# Nanobody design against a bacterial RelE/StbE toxin

The target is a type II toxin-antitoxin system mRNA interferase toxin of the RelE/StbE family.

Target sequence: MAYQVRIAKSATREIRSLDPQVKERIKVKLRWLGDNAEKVIHHRLSGLVLNQKEVFRLRVGDWRVFYLLSHENKEIQVLTVIHRSEAYRSLP

Starting nanobody, numbered sequentially along the chain: QVQLVESGGGLVQAGGSLRLSCAASGLTSTPITMGWFRQAPGKEREFVAAIVLVAGAKYADSVKGRFTISRDNSKNTQYLQMNSLKPEDTAVYYCAASDGSLYRLESAYGYWGQGTQVTVSS

The predicted pose of the binder on its target:
């Protein structure tokens, strides 16, 4: 079952600032994530919560997309996008 | 409404230390980034340091090794420990918060404190 993908205002701004080909790859991968959310293994960031919700990571080339996941509401909320050079492998 | 309140500024001799604090209130969610900017007289406001929730501490080159940023997530409070201070560190220091990860970009920050003066005498 497809999950609704919502993109936070700050993440929308970040994505719009990217090269067109990178922006398109992220959009395609987010659609894929929403369509397959029940089946895929979501990569949880150990020890990292936001507003009592676990934070997950999606890799798209050299970019990392961070999101919240609700199986109950069938929803993915994209929080922010950063280049891999700015992200440490994982935070606690 | 969201408020960011800086404290800890003052006058210090070159080579000295100060610790700035920034207390945030009225936040409905933890910001992705909390950071510090500074503005010297006649200059543009510049990035100093930030903690990005998913990326850790980031520093301007001019302060690396001398300044240390830390954050108490339970209190939405961040600290800037400033060591080995130089006269060129003299500026008004501003705390800022953002819901995104563009930590160097001043316009990405939606919330700002009123600033605290740091003066380093030679």
């Amino acid at each position: 079952m497809a999950y609704q993908v919502r993109i936070a205002k700050s993440a929308t701004r970040e994505i719009r600032s990217l090269d067109p080909q990178v922006k398109e790859r992220i959009k395609v991968k987010l659609r894929w994530l929403g369509d397959n959310a029940e089946k895929v293994i979501h990569h949880r960031l150990s020890g990292l919560v936001l507003n009592q919700k676990e934070v997950f990571r999606l890799r798209v080339g050299d970019w990392r997309v961070f999101y919240l996941l609700s199986h109950e509401n069938k929803e993915i909320q994209v929080l922010t996008v950063i280049h891999r050079s700015e992200a440490y492998r994982s935070l606690p | 409404q969201v408020q960011l309140v800086e404290s800890g500024g003052g006058l210090v001799q070159a080579g000295g230390s100060l610790r700035l604090s920034c207390a945030a209130s009225g936040l409905t969610s933890t910001p992705i980034t909390m950071g510090w900017f500074r503005q010297a007289p006649g200059k543009e406001r510049e990035f100093v340091a930030a903690i990005v929730l998913v990326a850790g501490a980031k520093y301007a080159d001019s302060v690396k090794g001398r300044f240390t940023i830390s954050r108490d997530n339970s209190k939405n409070t961040q600290y800037l420990q400033m060591n080995s201070l130089k006269p060129e560190d003299t500026a008004v220091y501003y705390c800022a918060a953002s819901d995104g990860s563009l930590y160097r970009l001043e316009s990405a920050y939606g919330y700002w404190g009123q600033g605290t003066q740091v003066t380093v005498s030679s």

All structures and binding effects here are computed estimates, and none has been tested experimentally.

## 1. What happens when CDR3 takes glycine 100 to asparagine and serine 107 to tyrosine?

The binder's Gly100 grazes target Ser10, Glu14 and Thr80, while Ser107 hydrogen-bonds to target Arg13. The variant ranks far lower than the start, which remains the running best. No reliable pose emerges, so neither swap can be singled out.

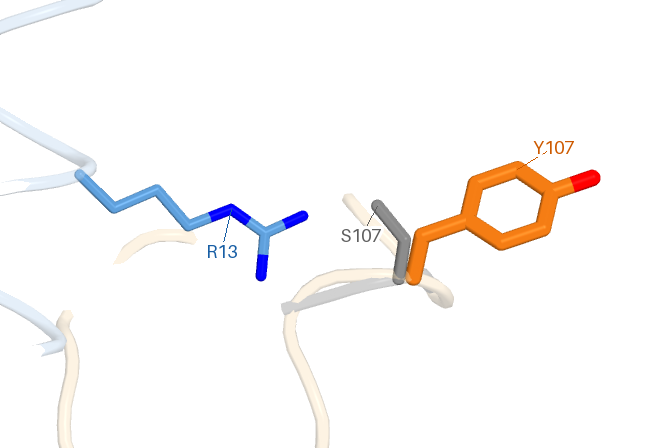
Serine 107 to tyrosine near target Arg13, overlaid on the earlier pose, with the old side chain gray, the new one orange and target residues blue. Throughout, dashed lines are the polar contacts of just the one model drawn; the text follows the consensus of the predictions, so the two can differ.

## 2. How do alanine 55 to methionine, leucine 102 to tyrosine and serine 107 to glutamine fare?

In CDR2, Ala55 brushes target Ile82, Glu86, Ala87 and Tyr88. In CDR3, Leu102 rests against target Glu14 and Ser107 bonds to Arg13. Predicted affinity decreases sharply, and the swaps are dropped. The placement is uncertain; all three side chains grow, so crowding is possible.

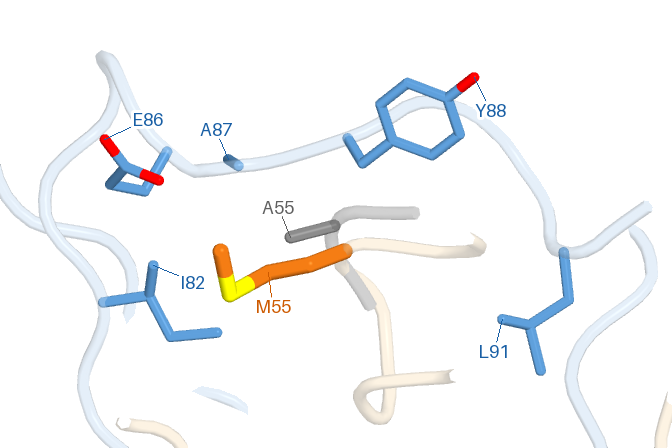
Alanine 55 to methionine near target Ile82, Glu86, Ala87 and Tyr88.

## 3. What about aspartate 99 to tyrosine with glycine 100 to glutamate?

The backbone of binder Asp99 hydrogen-bonds to target Ser10, and Gly100 sits by target Glu14. This pair is expected to hurt greatly and is discarded. There is no dependable pose, but Glu100 might be repelled by Glu14 or simply lack room.

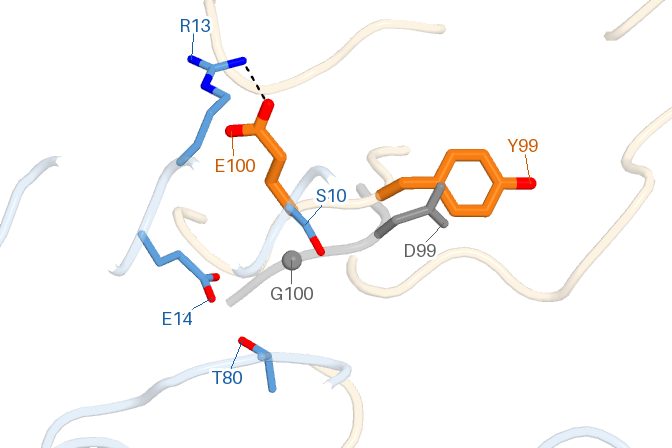
Aspartate 99 to tyrosine and glycine 100 to glutamate near target Ser10, Glu14 and Thr80.

## 4. What follows from leucine 53 to phenylalanine, aspartate 99 to tyrosine and serine 101 to tryptophan?

CDR2's Leu53 nestles against target Leu48 and Leu50, and Asp99 bonds to target Ser10. CDR3's Ser101 hydrogen-bonds to target Glu14 and Thr80 and lies against Ile82. Predicted binding is greatly reduced, so the start stays. The pose is unresolved, though tryptophan seems ill suited to a serine's snug polar site.

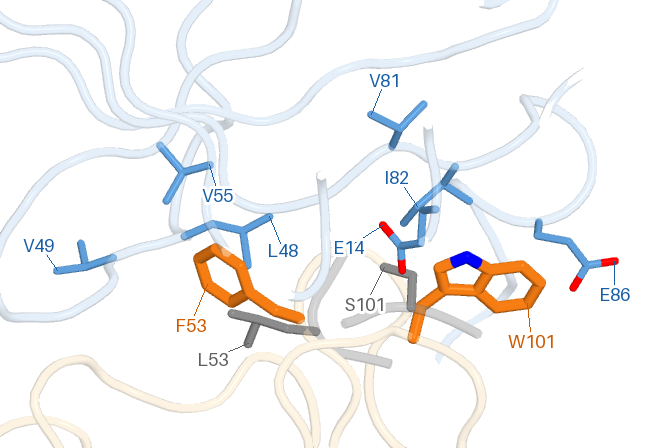
Serine 101 to tryptophan and leucine 53 to phenylalanine near target Glu14, Leu48, Val49 and Ile82.

## 5. How does the design respond to proline 31 to leucine, valine 54 to methionine and leucine 102 to arginine?

CDR1's Pro31 has no lasting target contact. CDR2's Val54 touches target Leu48, Phe66 and Ile82, and Leu102 rests against target Glu14. The variant ranks higher and becomes the running best, carrying all three swaps forward.

Met54 lies against target Phe66, Leu79 and Thr80 and forms a backbone-to-backbone hydrogen bond with Tyr88. Its long, flexible side chain plausibly suits this hydrophobic patch, though the credit cannot be divided. Binder Leu31 makes no steady contact, and Arg102 only grazes Glu14 despite their opposite charges. Backbone bonds from binder Thr30 to target Asn51 and binder Ser107 to target Arg13 disappear.

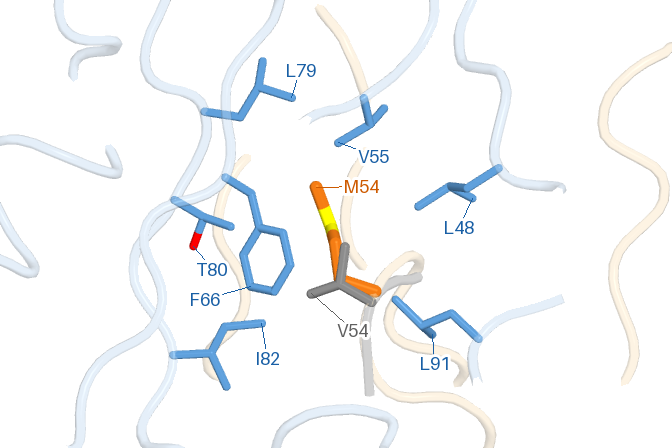
Valine 54 to methionine among target Leu48, Phe66, Leu79, Thr80 and Ile82.

## 6. What do serine 101 to lysine and tyrosine 103 to arginine do in CDR3?

Binder Ser101 bonds to target Glu14, Thr80 and now the Val81 backbone, while Tyr103 hydrogen-bonds to target Glu86. Predicted affinity is much lower, and neither swap is kept. The model cannot place this variant reliably. Positive charge near glutamates looks attractive, but fit may matter more here.

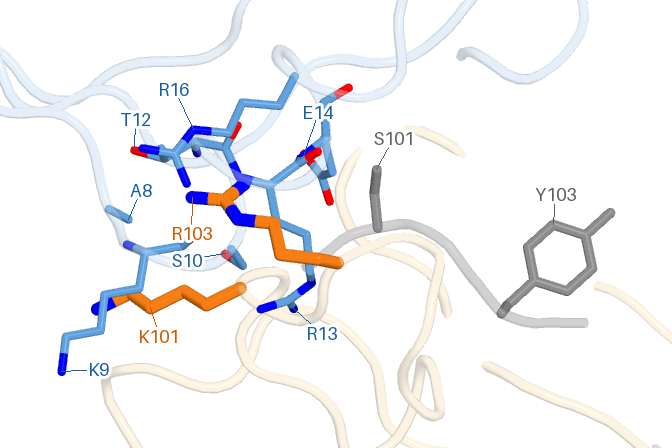
Serine 101 to lysine and tyrosine 103 to arginine, overlaid on the earlier pose, with target Ser10, Arg13 and Glu14.

## 7. Where do leucine 53 to phenylalanine, glycine 56 to aspartate and tyrosine 103 to arginine lead?

Binder Leu53 contacts target Leu48 and Leu50, CDR2's Gly56 skims target Tyr88, and Tyr103 bonds to target Glu86. The combination ranks far lower and is set aside. Without a trustworthy pose the cause is open, although Phe53 and Arg103 each appeared in an earlier steep decline.

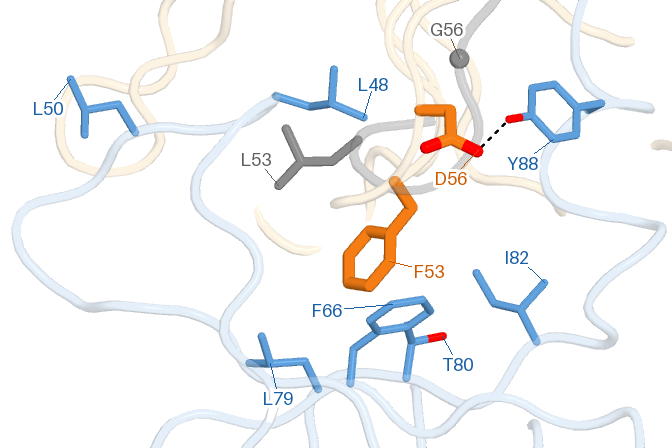
Leucine 53 to phenylalanine and glycine 56 to aspartate near target Leu48, Leu50 and Tyr88.

## 8. What comes of methionine 54 to tyrosine, glycine 100 to leucine and serine 101 to valine?

Binder Met54 covers target Phe66, Leu79 and Thr80, while Gly100 and Ser101 sit by target Glu14 and Thr80. Predicted binding is severely reduced, leaving the running best in place. No clear pose results. Valine lacks serine's hydroxyl, and the other two swaps add bulk that may not fit.

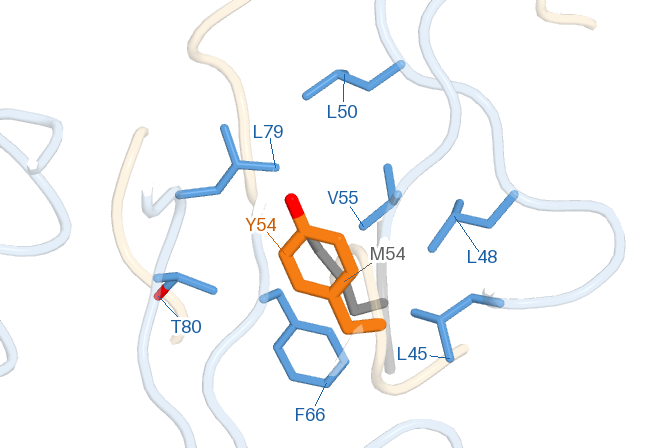
Methionine 54 to tyrosine near target Leu48, Phe66, Leu79 and Thr80.

## 9. How do leucine 53 to methionine, glycine 56 to lysine and glycine 100 to tyrosine play out?

Binder Leu53 meets target Leu48 and Leu50; Gly56 lightly touches target Tyr88, and Gly100 target Ser10, Glu14 and Thr80. These swaps are expected to hurt badly and go no further. The pose is uncertain, but replacing two glycines with large residues could crowd or stiffen the loops.

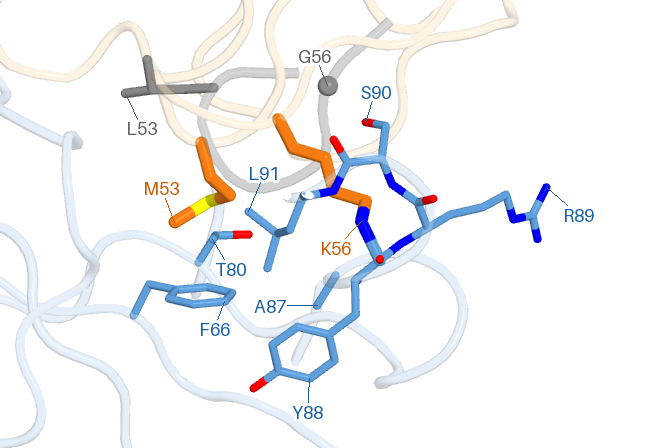
Leucine 53 to methionine and glycine 56 to lysine, with target Phe66, Thr80 and Tyr88.

## 10. What if methionine 54 to valine is paired with tyrosine 103 to arginine?

Binder Met54 occupies the target's Phe66 patch, and Tyr103 bonds to target Glu86. Predicted affinity decreases steeply, so both original residues stay. No dependable pose is found. Val54 was compatible with a defined interface at the start, so suspicion falls mainly on Arg103.

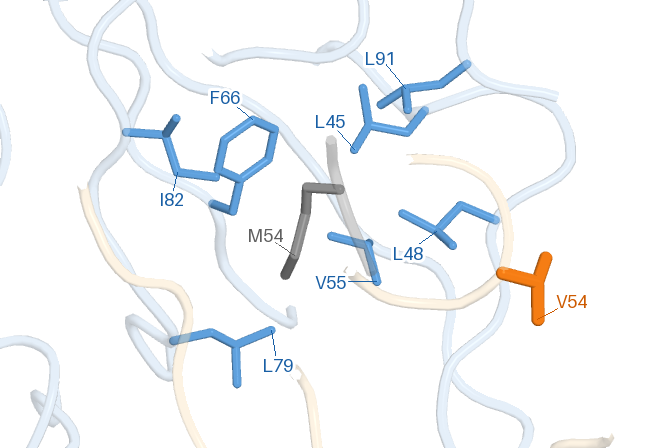
Methionine 54 to valine, overlaid on the earlier pose, near target Leu48, Phe66, Leu79 and Ile82.

## 11. What is the effect of isoleucine 32 to aspartate, glycine 100 to aspartate and serine 101 to glycine?

CDR1's Ile32 leans on target Leu79, Gly100 grazes target Glu14, and Ser101 bonds to target Glu14, Thr80 and Val81. The variant ranks much lower and is dropped. Its placement is unreliable, but each swap has a possible cost: charge against a leucine, an acid beside an acid, and a missing hydroxyl.

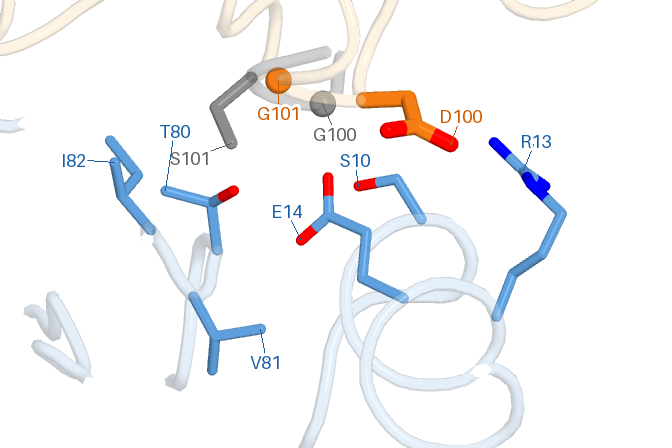
Serine 101 to glycine and glycine 100 to aspartate, overlaid on the earlier pose, near target Glu14, Thr80 and Val81.

## 12. How does leucine 53 to tyrosine do alongside arginine 102 to lysine?

Binder Leu53 sits against target Leu48 and Leu50, and Arg102 brushes target Glu14. Predicted affinity is lower, and the running best holds.

Tyr53 keeps both leucine contacts, adds target Val49 and hydrogen-bonds to its backbone. Lys102 skims target Glu14 and Ser17. These contacts do not explain the decline; an added hydrogen bond is no guarantee of a gain.

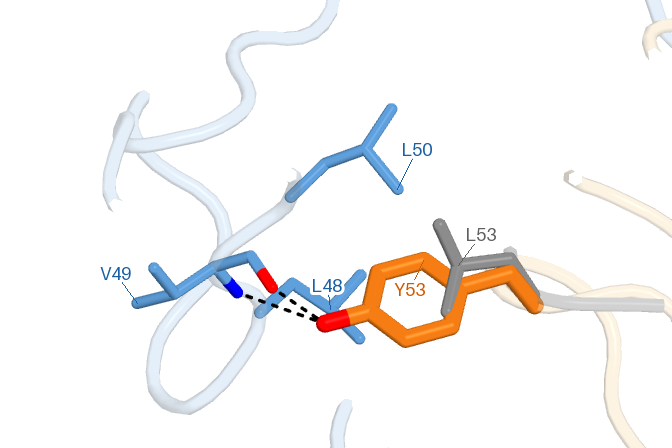
Leucine 53 to tyrosine beside target Leu48, Val49 and Leu50.

## 13. What results from lysine 58 to threonine and glycine 100 to asparagine?

CDR2's Lys58 forms a salt bridge with target Glu86 and bonds to its backbone. Gly100 lies by target Ser10, Glu14 and Thr80. Predicted binding is greatly reduced, and the pair is discarded. The pose is unresolved. Threonine cannot make the salt bridge, but Asn100 also featured in step 1, so either could be responsible.

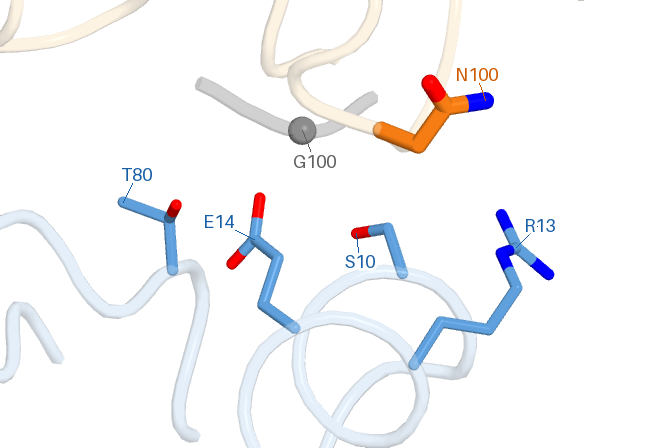
Glycine 100 to asparagine near target Ser10, Arg13, Glu14 and Thr80.

## 14. What about threonine 30 to serine, leucine 53 to proline and tyrosine 103 to phenylalanine?

CDR1's Thr30 grazes target Leu50, Leu53 contacts target Leu48 and Leu50, and Tyr103 bonds to target Glu86. This set ranks far lower and is not kept. The model gives no firm placement. Proline may distort CDR2, and phenylalanine lacks the hydroxyl that can bond to Glu86.

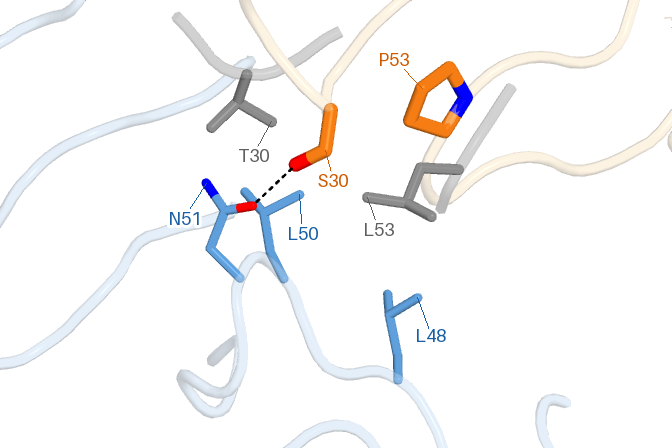
Leucine 53 to proline and threonine 30 to serine near target Leu48, Leu50 and Asn51.

## 15. How do threonine 30 to histidine, glycine 100 to lysine and arginine 102 to serine fare?

All three binder residues make light contact: Thr30 with target Leu50, and Gly100 and Arg102 with target Glu14. Predicted affinity is far lower, so the running best stands. No reliable pose emerges. Variants with acidic, basic and neutral replacements at 100 have all declined, suggesting a size limit.

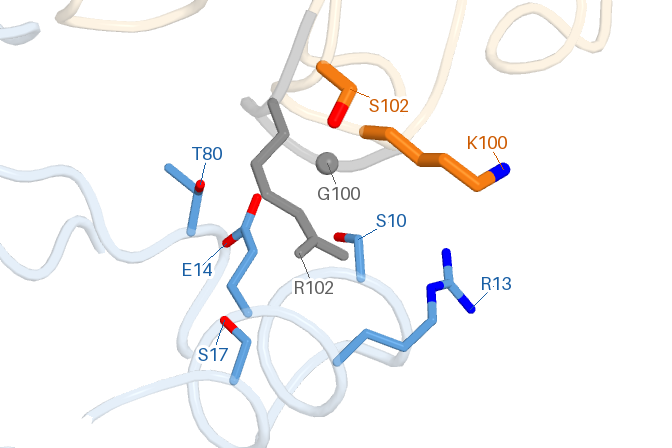
Glycine 100 to lysine and arginine 102 to serine near target Ser10, Glu14 and Ser17.

## 16. What happens with serine 29 to asparagine and glycine 100 to serine?

CDR1's Ser29 has no steady target contact, and Gly100 skims target Ser10, Glu14 and Thr80. Predicted binding is improved, and both swaps enter the running best.

Binder Asn29 now rests against target Asn51. Ser100 hydrogen-bonds to target Glu14, apparently small enough to fit. Binder Tyr103 gains packing against target Glu86, and Arg104 gains a salt bridge to it, while Ser101 loses its backbone bond to target Thr80 and its bond to Val81. Either swap could account for the gain.

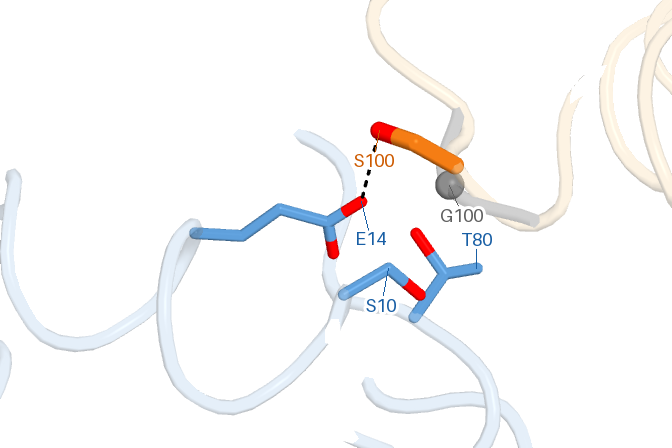
Glycine 100 to serine beside target Ser10, Glu14 and Thr80.

## 17. What follows from valine 52 to isoleucine, aspartate 99 to glutamate and serine 100 to glycine?

CDR2's Val52 brushes target Ile82, the Asp99 backbone bonds to target Ser10, and Ser100 bonds to target Glu14. Predicted affinity increases, and all three swaps are kept.

Binder Ile52 has no lasting target contact, Glu99 retains the Ser10 bond, and Gly100 gives up the Glu14 bond. Binder Ile32 regains contact with target Leu79, and Ser101 recovers its backbone bond to target Thr80. The loops may be seating better, though no swap is isolated.

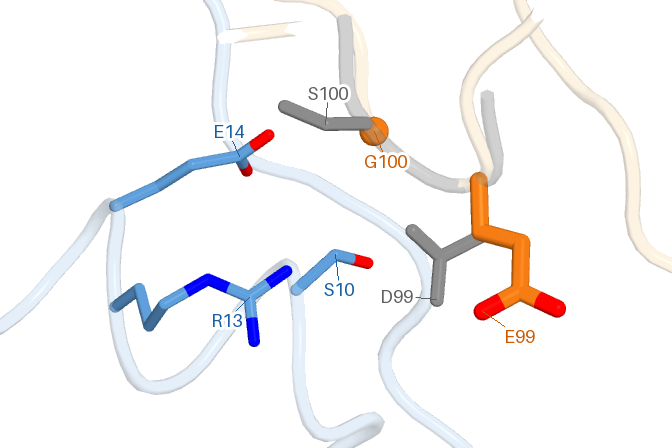
Aspartate 99 to glutamate and serine 100 to glycine near target Ser10, Arg13 and Glu14.

## What does this target want from a binder?

The design from step 17 is the overall best. It ranks far higher than the start, with a confidently predicted interface, and differs from it by Asn29, Leu31, Ile52, Met54, Glu99 and Arg102.

Final sequence: QVQLVESGGGLVQAGGSLRLSCAASGLTNTLITMGWFRQAPGKEREFVAAIILMAGAKYADSVKGRFTISRDNSKNTQYLQMNSLKPEDTAVYYCAASEGSRYRLESAYGYWGQGTQVTVSS

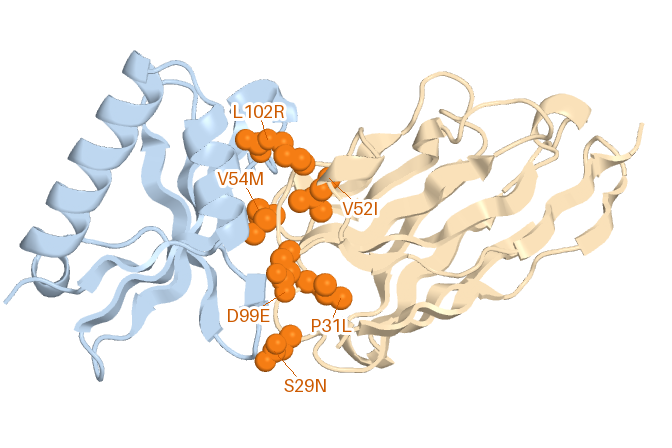
The final complex, with the target pale blue, the binder pale orange and the side chains that differ from the start as orange spheres.

The predictions favor aliphatic or flexible hydrophobic side chains against the target's strands: binder Leu53 on target Leu48 and Leu50, Met54 on Phe66, Thr80 and Ile82, and Ile32 on Leu79 and Thr80. Nearby, binder Asn29 meets target Asn51.

In CDR3, they favor glycine or serine at 100 and serine at 101, where it bonds to target Glu14 and Thr80. Binder Glu99 holds target Ser10 through its backbone, while Arg102 lies against target Glu14 and bonds to the Val81 backbone. Target Glu86 takes salt bridges from binder Lys58 and Arg104 and a hydrogen bond from Tyr103.

The predictions argue against anything larger than serine at binder position 100, tyrosine at 99, and replacing Leu53, Ser101 or Tyr103, even with a positive charge that seems to complement the target. Since every step combines swaps, these are patterns across variants, and no single residue's effect is established.